User: The target is a DUF3368 domain-containing protein from unclassified Candidatus Aminicenantes, and the sequence may be only one domain of it.
Target sequence: MPRTSDIVLDTCVISNFAHGGALAVLEGLPYAKIHITDIVSLEITRGIQCGRALLEAVPQAVRAGWLRQTGLKAGREKALFEALSGSCGLGEASSLAVAKARRFILASDDRMARTEAAGLGIRLTGTLGILAGAVRSGVCDPGAADTYLARMIEAGFFSPARSVREVLGDSL
The binder is a nanobody, numbered straight along its chain rather than by an antibody scheme.
Starting nanobody: QVQLVESGGGLVQPRGSLRLSCAASGFKRKFFRMSWYRQAPGKEREMVSTIKILGGIINYSDSVKGRFTISRDNAKNTVYLHMNSLKPEDTAVYYCNALLFGGRPWGQGTQVTVSS

Predicted complex (target, then binder):
């Protein structure tokens, strides 16, 4: 059996999955637990209040129990958060701090957050990486993954690829 | 069409045990996750336990951890919830839920009542 890990998602990645109608894909992947921080949750709430209604799927996932919301622990996590918040947005800094302290995979698409993660030795993925993993593991087919990605791009995701199939071809 | 049928509910004394079953039928696509939820009167439905088919990953809510065990019979497409050390707070309708491509079907529920 492959070793399982927890994952924490920053605001942009969880938002992409909500906008793409693809939270079921994320839920089905073989992560041990799937997390967002309290700060990411607050940023989602602010997006809902600004009219981004599809983000309502995020608090619904928390109530359903498969998406875990967590606060920063005192000590190391808060110290890491403070240090990182000088170079990253608050949702990203909180996600990085949790990922480092608790040894979770980080899902982020932001260049600065990914650079910080690499420097901290954090295992990284992102929106495309999660979608490609879902196709490789059989959680969704390539056509469905491309449909989800197209919706994410329409909603504002600045994707490095136009299709998941392009990424699969590079990895096979 | 997918059907989930729960069974095994009933009346039990505190510290007693029950085993719930959820049998799945009528599906043409693979399941990715099977879960137990419960809803007590006047409360929101809450997750109790889940098992992901890929990787065999199991999770429990904090309120049942150490007392309840989820298991799966691969041959029968059946998921079980073994409930031990039952408390009056466990009184609820217990629902089976699945995640599959194209849907999240629910069972009709089975009543569990722990006498006070």
């Amino acid at each position: 059996m492959p070793r399982t890990s927890d994952i924490v998602l920053d605001t942009c990645v969880i938002s992409n999955f909500a906008h793409g109608g693809a939270l079921a894909v994320l839920e089905g992947l073989p992560y041990a637990k799937i997390h967002i921080t309290d700060i990411v949750s607050l940023e989602i709430t602010r997006g809902i209040q600004c009219g981004r209604a599809l983000l309502e799927a995020v608090p619904q996932a928390v109530r359903a129990g498969w998406l875990r919301q967590t606060g920063l622990k005192a000590g190391r996590e808060k110290a890491l958060f403070e240090a990182l918040s000088g170079s990253c947005g608050l949702g990203e800094a909180s996600s990085l701090a949790v990922a480092k302290a608790r040894r979770f995979i980080l899902a982020s698409d932001d260049r600065m957050a990914r650079t910080e993660a690499a420097g901290l030795g954090i295992r990284l993925t992102g929106t495309l990486g999660i979608l490609a993993g879902a196709v490789r593991s059989g959680v969704c087919d390539p056509g469905a993954a491309d449909t989800y990605l197209a919706r994410m791009i329409e909603a504002g995701f600045f994707s490095p690829a136009r299709s998941v199939r392009e990424v699969l071809g590079d990895s096979l | 069409q997918v059907q989930l049928v729960e069974s095994g509910g009933g009346l039990v004394q505190p510290r007693g045990s029950l085993r719930l079953s959820c049998a799945a039928s009528g599906f043409k696509r693979k399941f990715f996750r099977m879960s137990w939820y419960r809803q007590a009167p006047g409360k929101e439905r809450e997750m109790v336990s889940t098992i992901k088919i890929l990787g065999g990953i199991i999770n429990y809510s904090d309120s049942v951890k150490g007392r309840f065990t989820i298991s799966r019979d691969n041959a029968k497409n059946t998921v079980y919830l073994h409930m031990n050390s039952l408390k009056p707070e466990d009184t609820a309708v217990y629902y089976c839920n699945a995640l599959l491509f194209g849907g999240r079907p629910w069972g009709q529920g089975t009543q569990v009542t722990v006498s006070s």
What does the site on the target look like?

Model: It centres on a helix segment, A24 to G28, and the loop that follows, L29 to A32. A second loop, G138 to C140, lies alongside, with T4, K33 and A64 also nearby. Most of this surface is nonpolar, but E27 puts a negative charge in it. Every structure and every outcome discussed here comes from computation, not from a laboratory measurement. "The parent" means the best design so far, and each mutant is compared with it.

User: The first mutation is F32L, in CDR1. The starting design has no modelled pose reliable enough to say what F32 touches. Do you estimate that F32L improves, impairs or maintains binding?

Model: It likely improves binding, so L32 is carried into the parent. In the new model, L32 rests against the target's V139. A leucine side chain suits a nonpolar neighbour like that, but without a trustworthy earlier pose, the contacts can't show why it should beat phenylalanine.

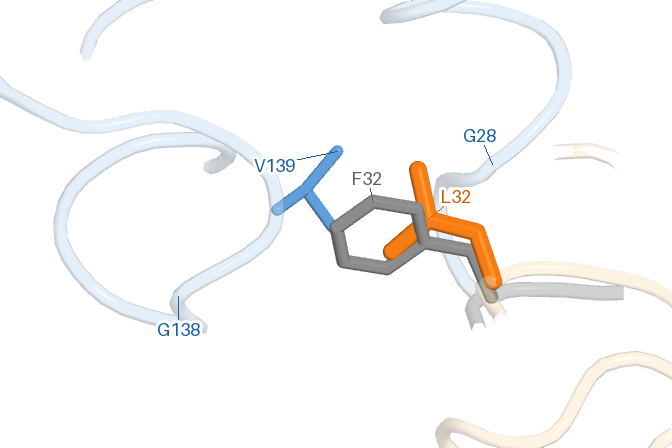
Close-up of F32L near the target's G28, G138 and V139, with the old side chain in gray, the new one in orange and the target's residues in blue. Throughout, dashed lines are the polar contacts of just the one model drawn; only those that persist from model to model count as bonds in the text.

User: The next mutant combines K52L and N59H in CDR2 with L99F in CDR3. In the parent, K52 hydrogen-bonds to the backbone of the target's E27, L29 and Y31. N59 hydrogen-bonds to the backbone of A32 and lies against K33, while L99 sits against A24 and E27. Should this be considered a gain-of-binding variant?

Model: No, it is predicted to lose binding, and by a wide margin. The parent stays as it was. The mutant has no dependable pose, so its new contacts are unknown. One likely factor is that L52 cannot make the side-chain hydrogen bonds K52 made, but the three mutations came together and the blame can't be divided.

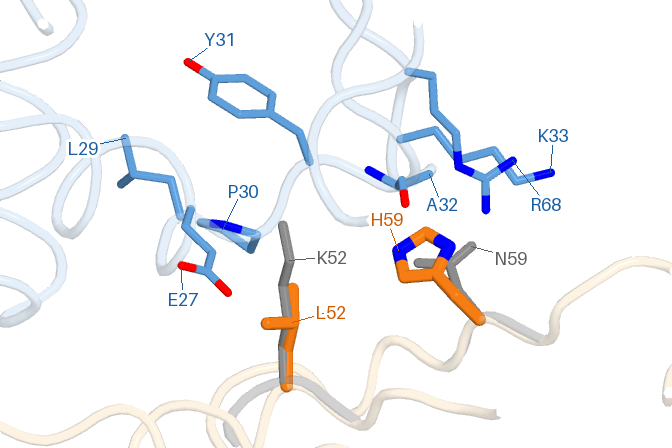
K52L and N59H, with the variant laid onto the earlier design's pose, near the target's E27, L29, P30, Y31, A32, K33 and R68.

User: Now F101L, in CDR3. F101 lies against V139 and C140 of the target. In which direction does the mutation shift predicted affinity?

Model: Upward; affinity likely rises, and the predicted gain is large. L101 joins the parent. It keeps the contact with C140 but not the one with V139, while the binder's L32 now also reaches the target's G28. The smaller, still nonpolar side chain may simply fit better here, though the contact list alone wouldn't forecast so large a gain.

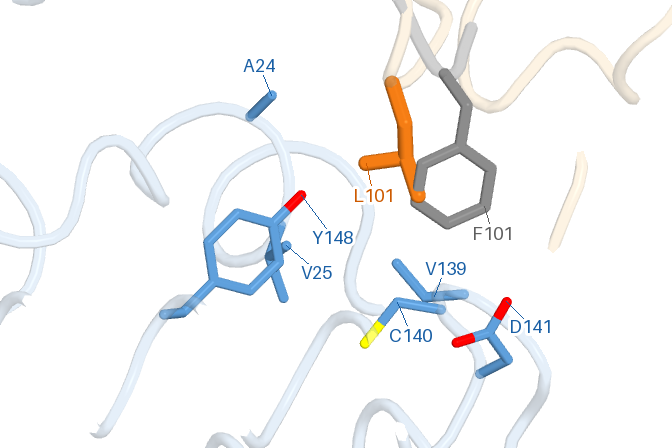
Close-up of F101L near the target's A24, V25, V139, C140, D141 and Y148.

User: Next is I57T, in CDR2. I57 sits against the target's T4 and P30. I'm curious whether the mutation leaves the target bound more firmly than the parent does.

Model: No, less firmly, according to the prediction. The parent keeps I57. T57 loses both of those contacts in the model and lies against A32 instead. Threonine carries a polar hydroxyl, which is probably a poorer match for a nonpolar neighbour such as P30.

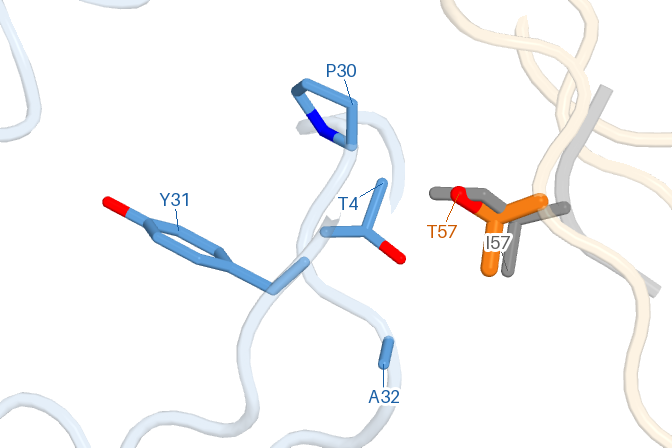
Close-up of I57T near the target's T4, P30, Y31 and A32.

User: Staying in CDR2, the mutation is L54V. L54 rests against P30 of the target. Does L54V favour binding or disfavour it?

Model: Neither, it seems; predicted binding is about the same, and L54 stays in the parent. V54 still meets P30 and adds V139, while L32 elsewhere in the binder loses its contact with G28. Both side chains are nonpolar, which probably explains why the exchange is tolerated.

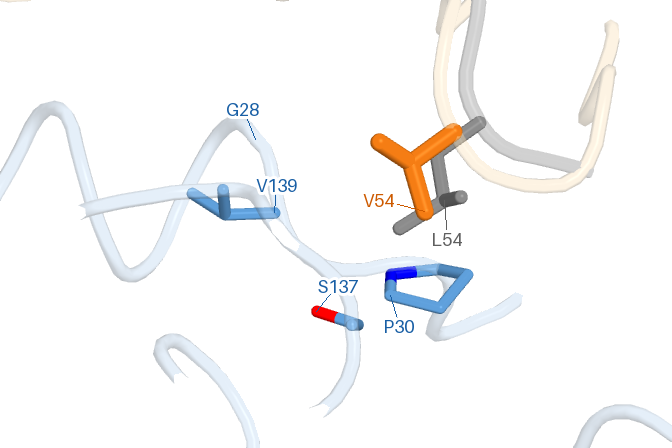
Close-up of L54V near the target's G28, P30, S137 and V139.

User: Back to CDR1 for L32N. In the parent, L32 lies against G28 and V139. Would this mutation make the binder better?

Model: Probably not; it looks much worse, and the parent keeps L32. N32 only grazes the same two target residues. Asparagine is polar, so it likely gives up the nonpolar contact with V139 without gaining a hydrogen bond in return.

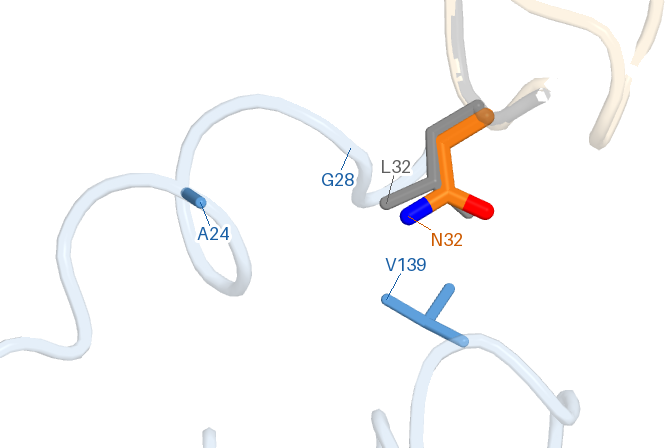
Close-up of L32N near the target's A24, G28 and V139.

User: Position 57 again, now I57V. The parent's I57 touches T4 and P30. Would you estimate that this improves, impairs or maintains binding?

Model: It likely maintains binding, and the parent is unchanged. V57 holds on to T4 and P30 and also reaches A32. Valine and threonine are close in size, so the contrast with I57T suggests that a nonpolar side chain matters more here than isoleucine's extra bulk.

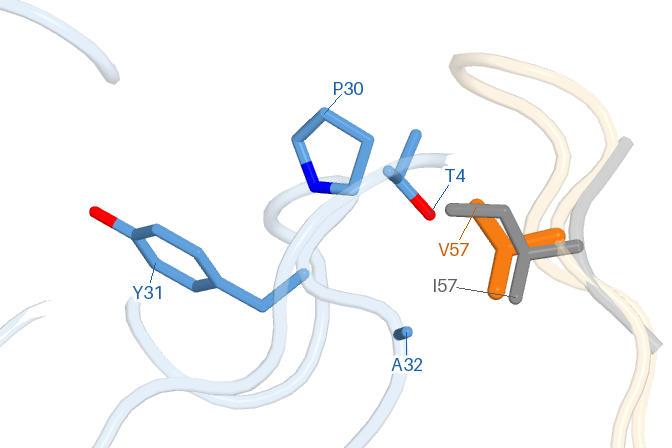
Close-up of I57V near the target's T4, P30, Y31 and A32.

User: The next mutant has R33H in CDR1, with L99V and R104K in CDR3. R33 lies against the target's E27 and forms a salt bridge with it. R104 also forms a salt bridge with E27, and L99 sits against A24 and E27. Is this a gain-of-binding variant?

Model: No, it is expected to lose binding, and heavily. The parent stands. All three mutations alter side chains that meet E27, and no reliable pose emerges for the mutant. Histidine is a weaker base than arginine and often uncharged, so a weakened charge pairing is one plausible cause, but the shares of L99V and R104K can't be separated from it.

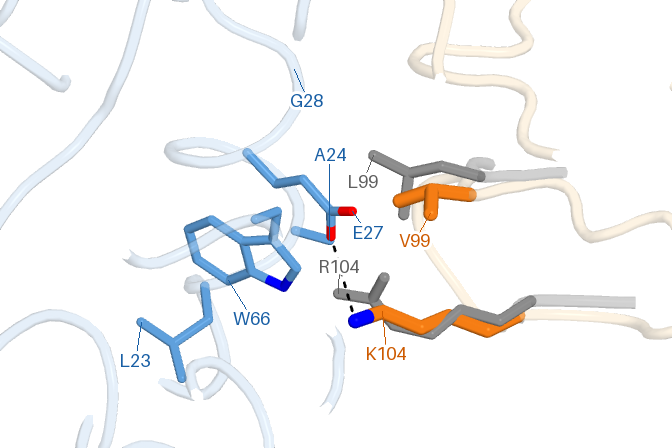
Close-up of L99V and R104K near the target's L23, A24, E27, G28 and W66.

User: L101V comes next. The parent's L101 rests against the target's C140. Which way does predicted affinity move?

Model: Downward; affinity likely drops, so L101 remains. V101 loses C140 and makes only a slight contact with V139. Valine is nonpolar too, so the likely problem is its shorter side chain. With phenylalanine also predicted to be weaker here, leucine looks like the best size of the three.

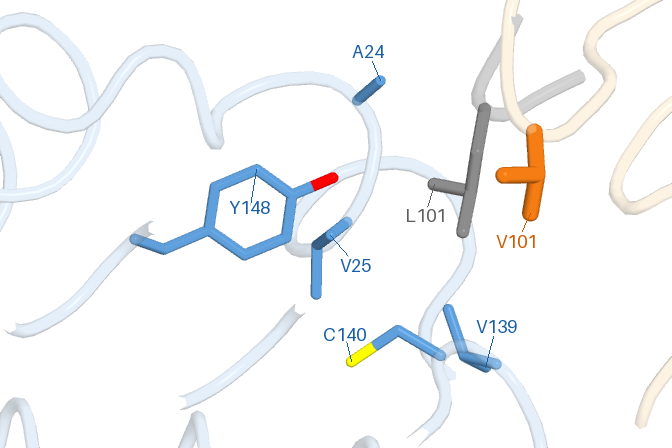
Close-up of L101V near the target's A24, V25, V139, C140 and Y148.

User: This mutant pairs L32Y in CDR1 with I57Y in CDR2. L32 lies against the target's G28 and V139, and I57 against T4 and P30. Does it leave the target bound more firmly than the parent does?

Model: No, far less firmly, by prediction, and neither tyrosine is kept. The pose is too uncertain to read new contacts from. Tyrosine is bulky and aromatic, with a polar hydroxyl, so it may be too large for either spot. Because both positions changed at once, neither can be singled out.

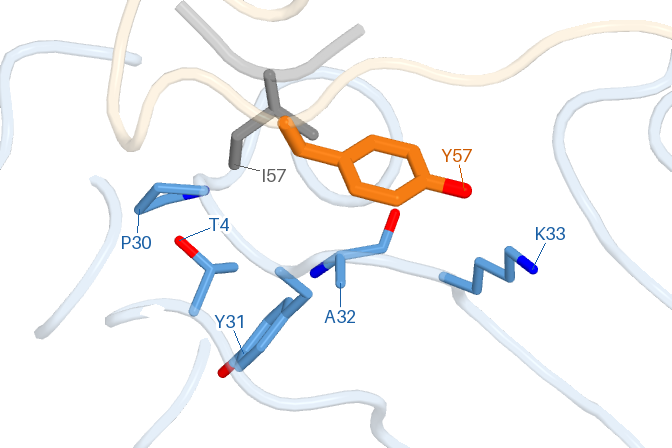
Close-up of I57Y near the target's T4, P30, Y31, A32 and K33.

User: Another triple mutant: L54T and N59A in CDR2, with L101E in CDR3. In the parent, L54 meets P30, N59 hydrogen-bonds to the backbone of A32, and L101 rests against C140, all on the target. Does the combination favour binding or disfavour it?

Model: It strongly disfavours it, as modelled, and the parent is retained. Once more there is no pose to trust. L101E puts a negative charge where a nonpolar side chain sat, and A59 cannot make N59's side-chain hydrogen bond. Either could contribute, and the prediction doesn't say how much.

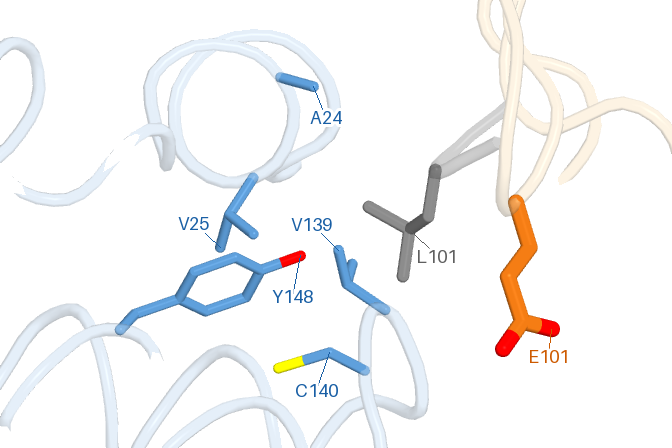
L101E, with the variant laid onto the earlier design's pose, near the target's A24, V25, V139, C140 and Y148.

User: Now F31I and R33K in CDR1, with L54V in CDR2. F31 has no steady contact with the target. R33 lies against E27 and forms a salt bridge with it, and L54 touches P30. Would these make the binder better?

Model: Probably, yes; the mutant is predicted to bind better, and all three mutations enter the parent. I31 still has no steady contact. K33 keeps both the packing and the salt bridge with E27, as expected of another positively charged side chain. V54 touches P30 and V139, and the binder's L101 gains V25. L54V alone looked neutral earlier, so the gain may come from the other two or from the combination; the contacts don't settle which.

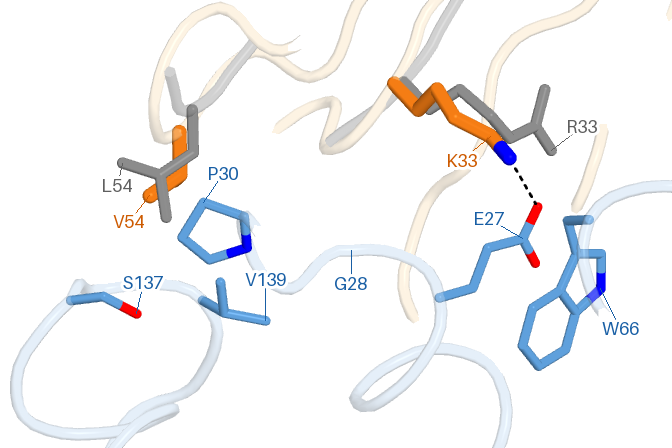
Close-up of L54V and R33K near the target's E27, G28, P30, W66, S137 and V139.

User: The next mutation is L99M, in CDR3. In the current parent, L99 sits against the target's E27. Do you estimate improved, impaired or maintained binding?

Model: Binding is likely maintained, and L99 stays. M99 rests against E27 just as L99 does, though the model loses N59's hydrogen bond to the backbone of A32. Methionine is nonpolar and similar in size to leucine, which probably makes it an acceptable substitute.

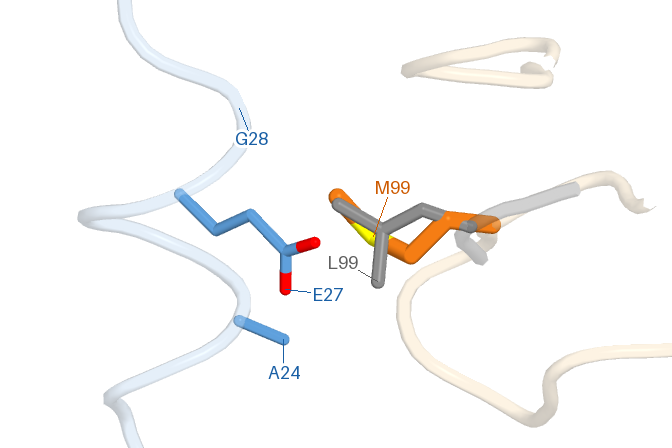
Close-up of L99M near the target's A24, E27 and G28.

User: The same position again, with L99N. The parent's L99 still lies against E27. Is this one a gain-of-binding variant?

Model: No, it is predicted to lose binding, by a large margin, and the parent is unchanged. N99 does form a hydrogen bond with the target's E27, but that apparently doesn't make up for replacing a nonpolar side chain with a polar one.

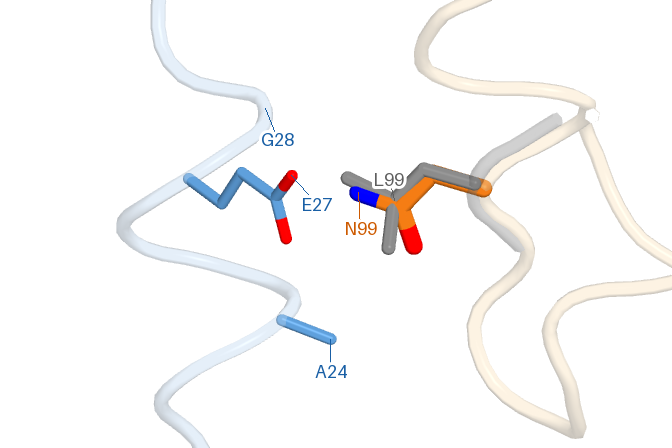
Close-up of L99N near the target's A24, E27 and G28.

User: This mutant combines L99A and R104K, both in CDR3. L99 lies against E27, and R104 forms a salt bridge with the same target residue. Which way does predicted affinity shift?

Model: Downward; affinity likely drops sharply, and neither mutation is adopted. K104 keeps the salt bridge, while A99 has only a faint contact with E27. Alanine's small side chain is therefore the likelier weakness, but R104K has not been tested alone and can't be cleared.

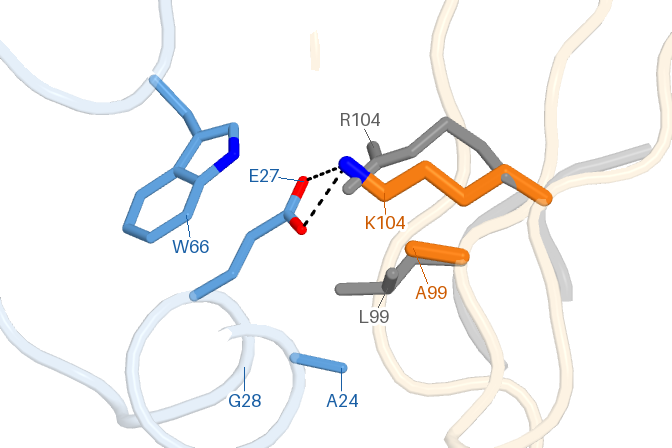
Close-up of R104K and L99A near the target's A24, E27, G28 and W66.

User: Next, I57V in CDR2 together with L100T in CDR3. I57 touches T4, P30 and A32 in the current parent, and L100 makes only a marginal contact with A24. Does this mutant hold the target more firmly than the parent?

Model: Yes, more firmly, by prediction, and both mutations are carried forward. V57 keeps T4 and P30 but not A32, and T100 has the same marginal contact with A24. These contacts don't explain the gain. I57V alone looked neutral in an earlier parent, so L100T may contribute, but it was never tested by itself.

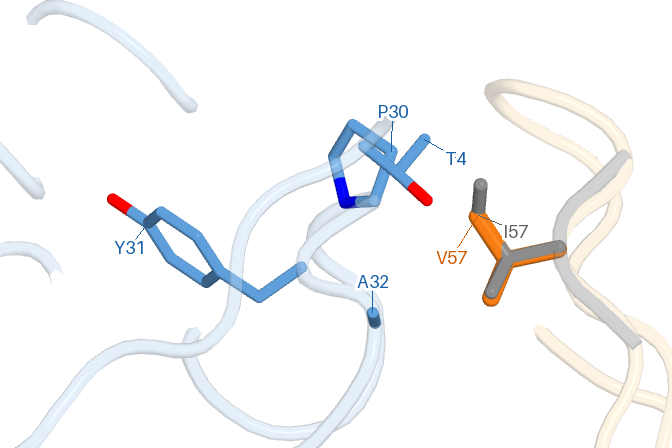
Close-up of I57V near the target's T4, P30, Y31 and A32.

User: Which design is best overall?

Model: That last mutant. It is predicted to bind far better than the starting nanobody, with a confidently modelled interface, and it carries F31I, F32L, R33K, L54V, I57V, L100T and F101L.
Final nanobody: QVQLVESGGGLVQPRGSLRLSCAASGFKRKILKMSWYRQAPGKEREMVSTIKIVGGVINYSDSVKGRFTISRDNAKNTVYLHMNSLKPEDTAVYYCNALTLGGRPWGQGTQVTVSS

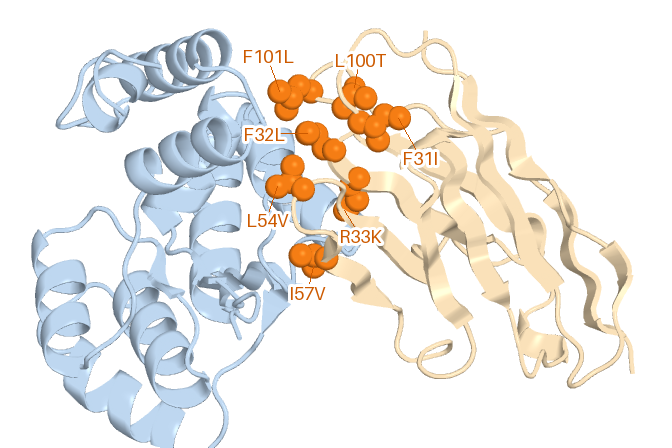
The whole final complex, with the target in pale blue, the binder in pale orange and the side chains that differ from the start shown as orange spheres.

User: So what does this target want from a binder?

Model: The predictions favour nonpolar side chains of the right size against its nonpolar surface. At 101, leucine is preferred to phenylalanine or valine. At 32, leucine is preferred to phenylalanine and clearly to asparagine. At 99, leucine or methionine serves, while asparagine is strongly disfavoured and alanine looks too small, though it was tried only alongside R104K. At 54, leucine and valine are comparable; at 57, isoleucine and valine are, with threonine worse.

Around the target's E27, the predictions favour positive charge: lysine at 33 and arginine at 104 both form salt bridges with it in the final model. Lysine at 104 appeared only in mutants that fared badly, always with other changes, so it remains an open question.

K52 and N59 are worth keeping for their side-chain hydrogen bonds to the target's backbone around E27 to A32, although they were replaced only in combinations. K30 and Y37 make similar bonds, to G138 and A64, and were never varied.

What to avoid, on these predictions, is a polar side chain at 32, 57 or 99. Tyrosine at 32 or 57 and glutamate at 101 are also poor bets, with less certainty, since each was tried only alongside other mutations.